# Nanobody design against an ImmA/IrrE family metallo-endopeptidase

The target is an ImmA/IrrE family metallo-endopeptidase from Sporolactobacillus.

Target sequence: MSSRIDQIVAAHIKRFKTNDPFKIAAANNIMVKFWTFSNNEVFGIYRYERRNRFVFINRNLPISQQIFTCGHEVFHALYHTRMNTLFLSKNTLYPVGRFEREASEYSTKLLLYGISKNSDMTKESVCKEYGIPYEMQQYM

Starting nanobody, numbered sequentially along the chain: QVQLQESGGGLVQPGGSLRLSCAASGTITSDNSMGWYRQAPGKERELVASITSSDYKLYAESVEGRFTISRDNVKNTLYLQMNSLKPEDTAMYYCRDRSDPSWGQGTQVTVSS

All structures and binding outcomes here are computational predictions, untested by experiment.

## CDR2 and Arg98

The first mutant, Ser54 to Asn with Tyr59 to Ile in CDR2, is predicted to be tolerated. Asn54 rests against target Lys23 as serine does, and position 59 still only grazes target Ile63. Binder Arg98 gains contact with target Ile67, while binder Thr52 loses its hydrogen bond to target Asp20. The starting sequence remains the working design.

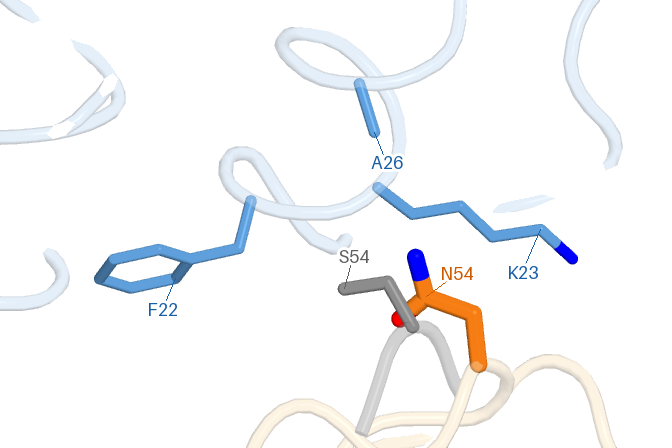
Ser54 to Asn near target Phe22, Lys23 and Ala26, with the old side chain gray, the new one orange and target residues blue. Only one of the repeated predictions is pictured each time, with dashes for its possible hydrogen bonds; a bond that most other predictions lack is treated as absent in the text.

Arg98 to Gln, in CDR3, is predicted to be highly damaging. The original residue makes a backbone hydrogen bond with target Tyr130, whereas the mutant cannot be placed reliably on the target. Arginine's length or charge may help seat this loop.

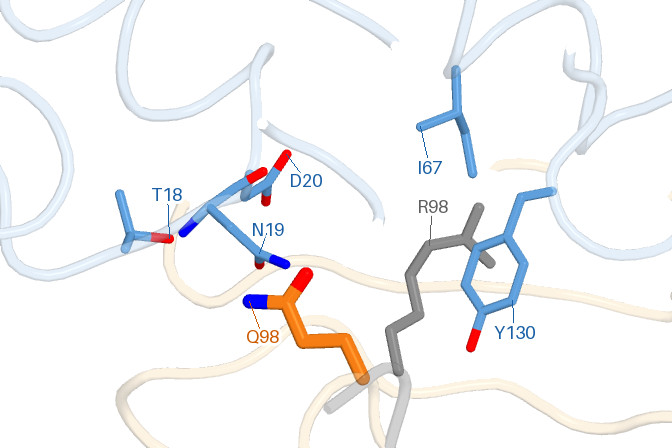
Arg98 to Gln, overlaid on the earlier pose, near target Asp20, Ile67 and Tyr130.

Changing CDR2 Tyr56 to Trp is expected to give a much weaker binder. Tyrosine lies against target Phe22, but tryptophan yields no dependable binding mode, perhaps because its double ring is too bulky.

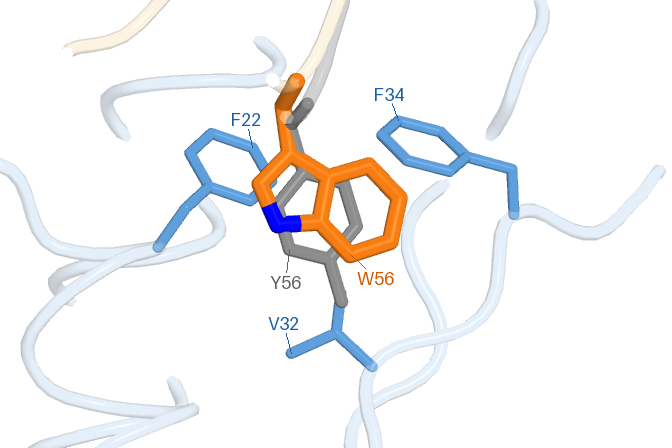
Tyr56 to Trp beside target Phe22, Val32 and Phe34.

With Thr52 to Phe, also in CDR2, the nanobody is predicted to bind more weakly, and its placement becomes uncertain. Threonine hydrogen-bonds to target Asp20 and fits against it and Phe22. Phenylalanine lacks the hydroxyl and probably crowds the site.

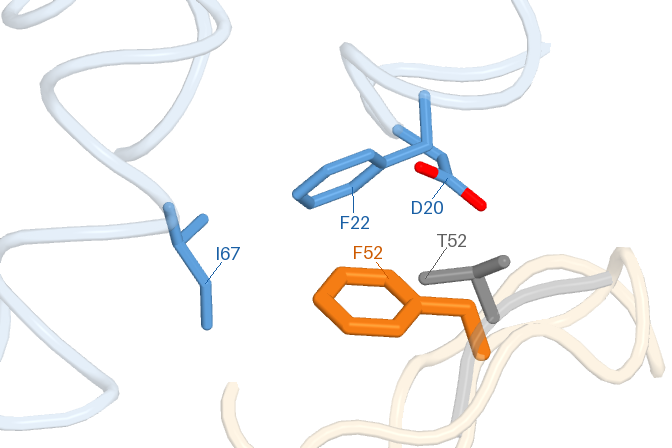
Thr52 to Phe near target Asp20, Phe22 and Ile67.

## CDR1, CDR3 and the Phe22 surface

Combining Asp31 to Asn in CDR1 with Arg98 to Asn is predicted to be severely damaging. Asp31 only brushes target Lys17, while Arg98 bonds to target Tyr130. Both charges disappear and no reliable complex emerges. The result echoes the glutamine mutant at 98, although the two effects cannot be separated.

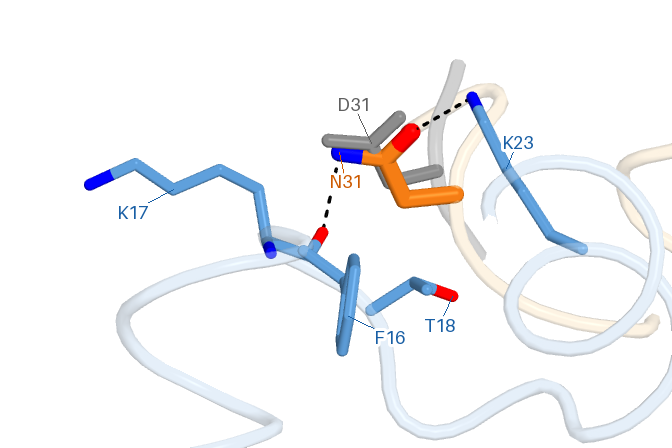
Asp31 to Asn near target Lys17, Thr18 and Lys23.

Tyr56 to Asp with CDR3 Ser99 to Tyr is expected to bind far more weakly, with no well-defined pose. The first substitution swaps a ring against target Phe22 for a charge, and the second adds bulk where serine just reaches target Ile115. Either could be responsible.

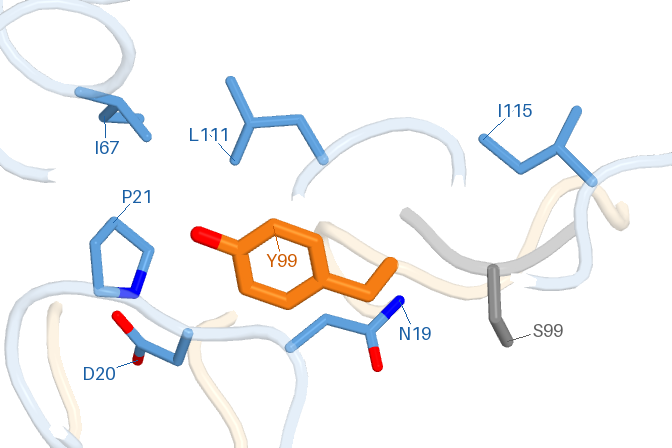
Ser99 to Tyr near target Asn19, Leu111 and Ile115.

Leu58 to Asp, in CDR2, is predicted to be very damaging. Leucine nestles among target Phe22, Phe34, Ile63 and Ile67, and the mutant has no convincing fit. Burying a carboxylate in this hydrophobic patch would strip its water without supplying a partner.

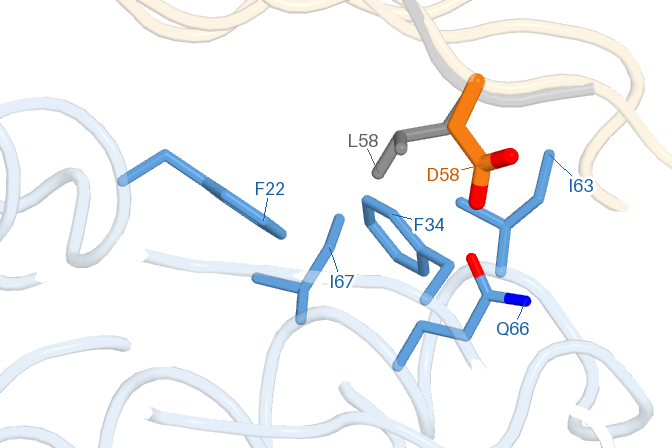
Leu58 to Asp, overlaid on the earlier pose, among target Phe22, Phe34, Ile63 and Ile67.

## Around target Ile63, Asp20 and Lys23

Ser50 to Asn, in CDR2, is predicted to be advantageous and enters the working design. Serine skims target Ile63, and asparagine also reaches lightly toward Ile67. A slightly larger neutral side chain may fill the space better, though such faint contacts explain little.

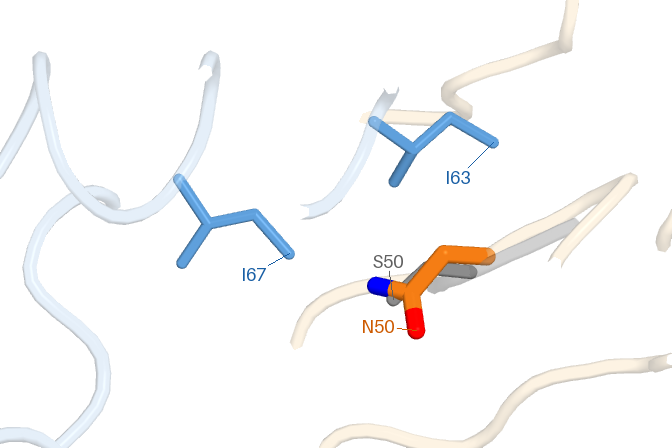
Ser50 to Asn beside target Ile63 and Ile67.

The CDR2 pair Ser53 to Ala and Tyr56 to Ile is expected to make a much stronger binder, and both are carried forward. Ala53 gives up serine's side-chain hydrogen bond to target Asp20, keeps the backbone one, and settles against Asp20 and Lys23. Ile56 covers target Phe22 and Phe34, as tyrosine does by this stage. Compact nonpolar groups may let the loop sit more snugly, but neither can be credited alone.

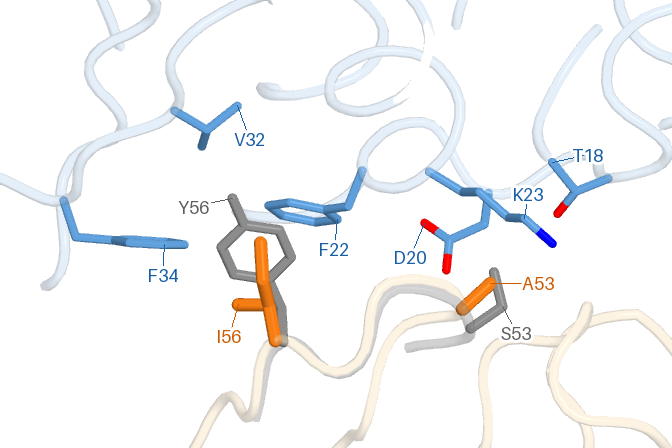
Ser53 to Ala and Tyr56 to Ile near target Asp20, Phe22, Lys23 and Phe34.

For CDR1 Ser33 to His with Arg98 to Lys, the prediction is much weaker binding and an unresolved pose. Ser33 sits at the edge of target Asp20, where histidine may not fit. Arg98 now hydrogen-bonds to target Ser64, lies along Ile67 and Tyr130, and retains its backbone bond to Tyr130. Lysine preserves the charge but lacks the flat guanidinium group, so both substitutions are suspect.

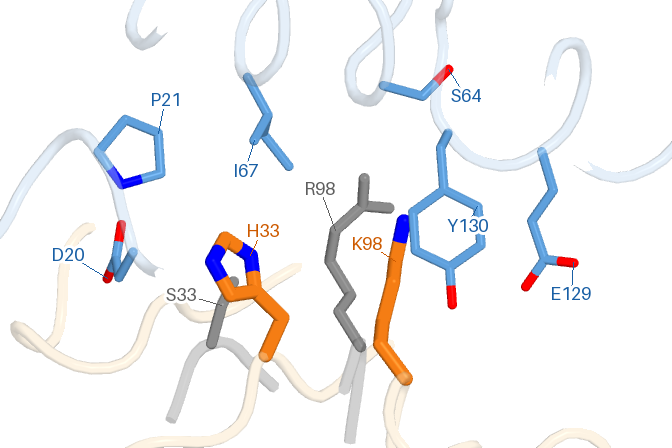
Arg98 to Lys and Ser33 to His near target Asp20, Ser64, Ile67 and Tyr130.

The mutant combining Ser54 to Val with CDR3 Arg96 to Lys is predicted to bind more tightly and becomes the working design. Valine turns serine's glancing contacts into packing against target Phe22 and Lys23. Lys96 gives up arginine's salt bridge with target Glu129, and binder Arg98 loses its backbone bond to target Tyr130. The new packing plausibly outweighs these losses, although it is not tested alone.

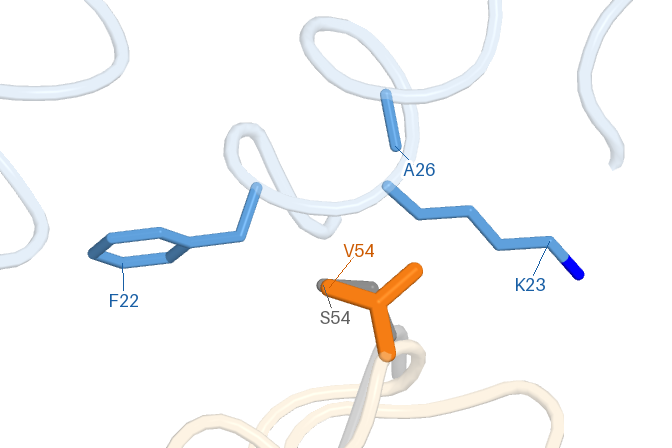
Ser54 to Val beside target Phe22, Lys23 and Ala26.

Enlarging Val54 to Phe is predicted to be strongly damaging. The ring meets target Ala26 instead of Phe22 and Lys23, and binder Ala53 no longer packs against target Asp20. Serine, asparagine and valine are all accommodated here, which suggests a size limit.

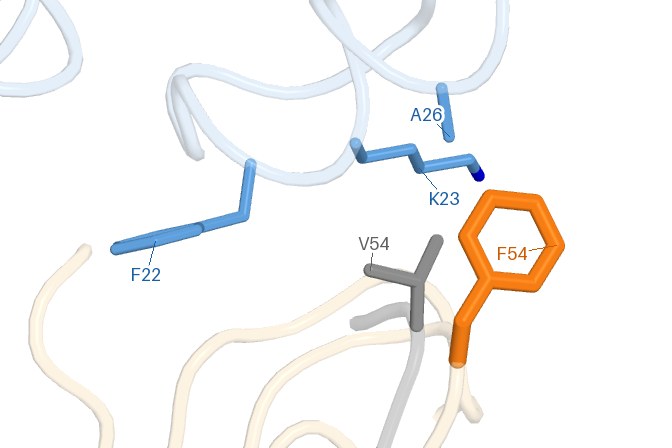
Val54 to Phe beside target Phe22, Lys23 and Ala26.

## Across the three CDRs

Asn50 to Asp with Arg98 to Tyr is expected to be a far weaker binder, and the complex cannot be modelled with confidence. In the working design, Asn50 rests on target Ile63, while Arg98 lies against target Ile67 and Tyr130 and hydrogen-bonds to the Glu129 backbone. A charge beside isoleucine and the loss of arginine could each contribute.

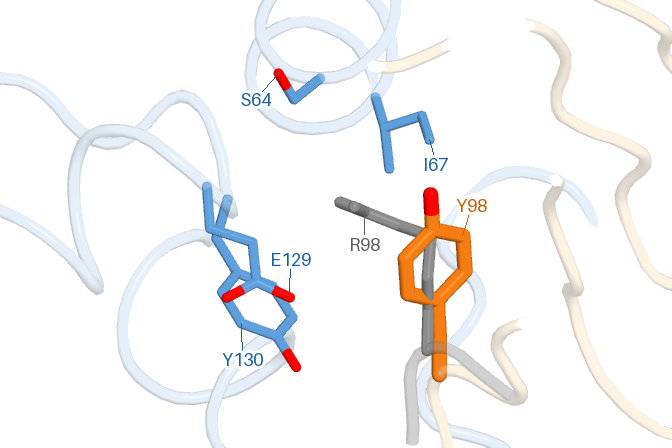
Arg98 to Tyr, overlaid on the earlier pose, near target Ser64, Ile67, Glu129 and Tyr130.

Ala53 to Asn with CDR3 Asp100 to Gly is predicted to bind more weakly. Asn53 preserves alanine's contacts with target Asp20 and Lys23, and position 100 stays marginal to target Ile115 and Tyr130. Elsewhere, binder Ser99 gains a hydrogen bond to target Asn19, but binder Asp31 loses its backbone bond to target Thr18 and its salt bridge with Lys23. Binder Pro101 also leaves target Ile115, suggesting that the loops shift.

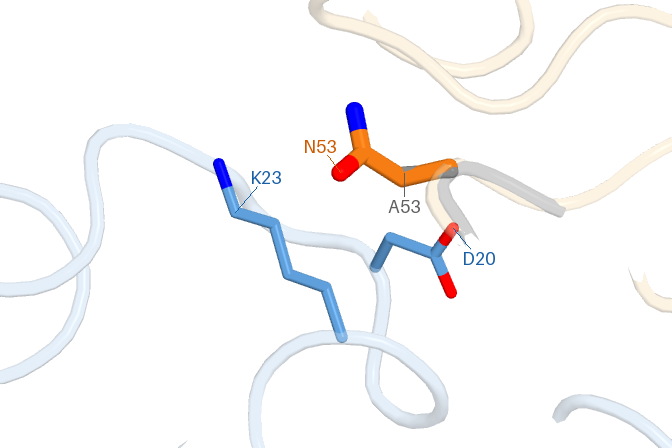
Ala53 to Asn beside target Asp20 and Lys23.

Pairing Asp31 to Asn with Thr52 to Ile is predicted to be highly damaging, leaving no trustworthy pose. Asparagine cannot reproduce the salt bridge with target Lys23, and isoleucine adds bulk where threonine meets target Phe22. Their individual effects are unresolved.

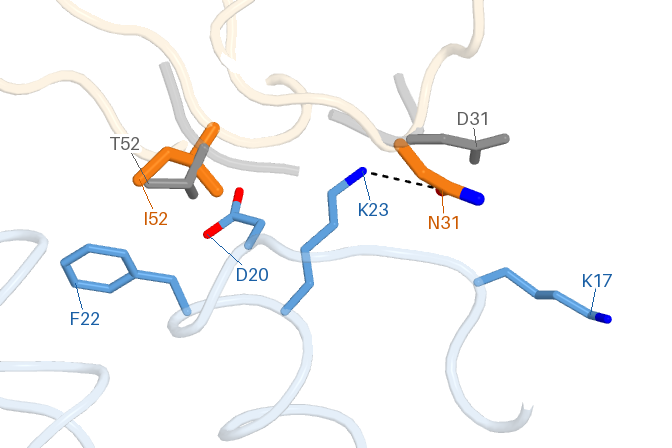
Asp31 to Asn and Thr52 to Ile near target Asp20, Phe22 and Lys23.

Asp100 to Glu is predicted to be tolerated, and the working design keeps aspartate. Both acids make only slight contact with target Ile115 and Tyr130, so the extra methylene probably has little to engage.

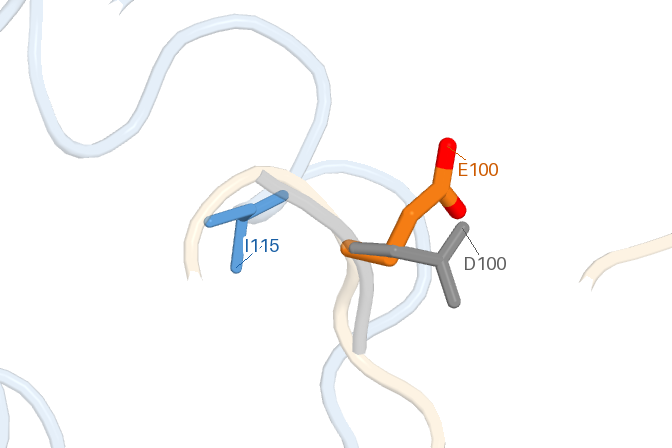
Asp100 to Glu near target Ile115.

Much weaker binding is expected from Asn50 to Glu with Ile56 to Leu, a mutant with no settled orientation on the target. Glutamate introduces a charge where asparagine meets target Ile63. Leucine remains hydrophobic but branches differently, which could spoil the fit against target Phe22 and Phe34.

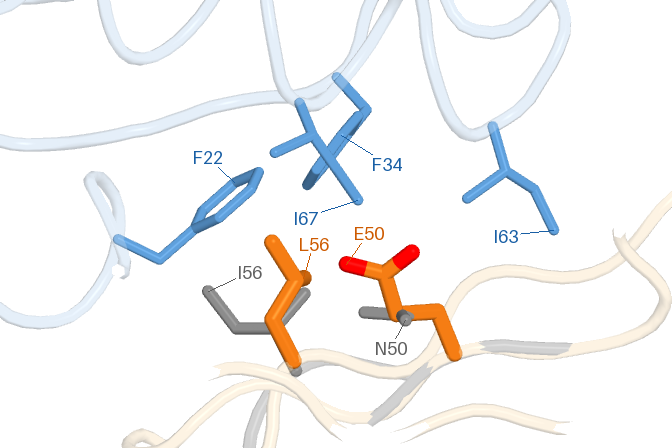
Ile56 to Leu and Asn50 to Glu, overlaid on the earlier pose, near target Phe22, Phe34, Ile63 and Ile67.

Asn50 to Arg with CDR3 Pro101 to Leu is predicted to bind far more weakly. Arg50 trades packing on target Ile63 for glancing contact with it and Ile67, and Leu101 fails to hold proline's place on target Ile115. Binder Asp31 loses its backbone bond to target Thr18, and binder Ser33 its packing on target Asp20. Either the long charged side chain or the loss of proline's rigidity could unsettle the interface.

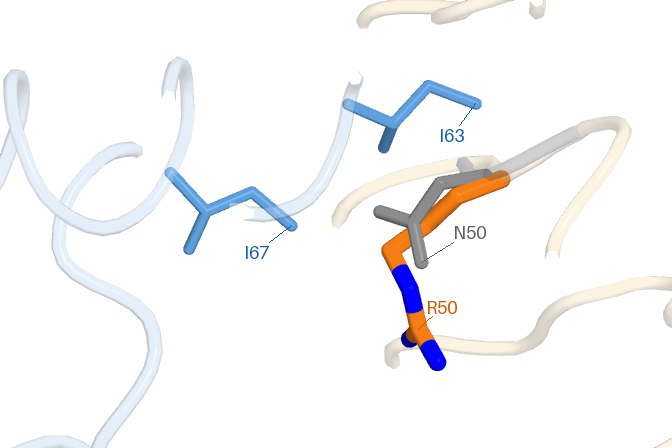
Asn50 to Arg beside target Ile63 and Ile67.

## The resulting interface

The best design carries Ser50 to Asn, Ser53 to Ala, Ser54 to Val, Tyr56 to Ile and Arg96 to Lys. It is predicted to bind far more tightly than the starting nanobody, with a confidently modelled interface.

Final sequence: QVQLQESGGGLVQPGGSLRLSCAASGTITSDNSMGWYRQAPGKERELVANITAVDIKLYAESVEGRFTISRDNVKNTLYLQMNSLKPEDTAMYYCKDRSDPSWGQGTQVTVSS

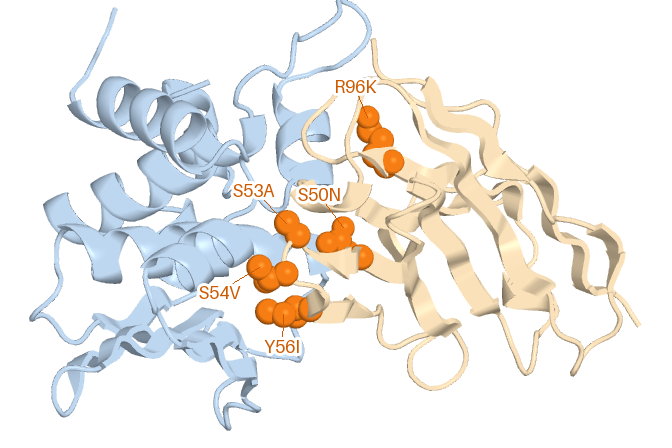
The final complex, with the target pale blue, the binder pale orange and side chains that differ from the start as orange spheres.

The predictions favor a compact, largely nonpolar CDR2 over the target's Phe22, Phe34, Ile63 and Ile67. Binder Leu58 spans this patch, supported by Ile56, Thr52 and framework Leu47, with neutral Asn50 beside target Ile63. Small Ala53 and Val54 suit the neighboring surface around target Lys23.

Around this core, the predictions favor keeping binder Arg98 against target Ile67, Glu129 and Tyr130, and Pro101 on target Ile115. Binder Asp31 and framework Glu44 supply acidic partners for target Lys23 and Lys128, respectively, whereas the salt bridge from position 96 appears dispensable.

They disfavor large aromatics at binder positions 52 and 54, tryptophan at 56, aspartate at 58 and replacement of Arg98. Charge at 50 and loss of the Asp31 charge also look unfavorable, though that evidence comes only from double mutants.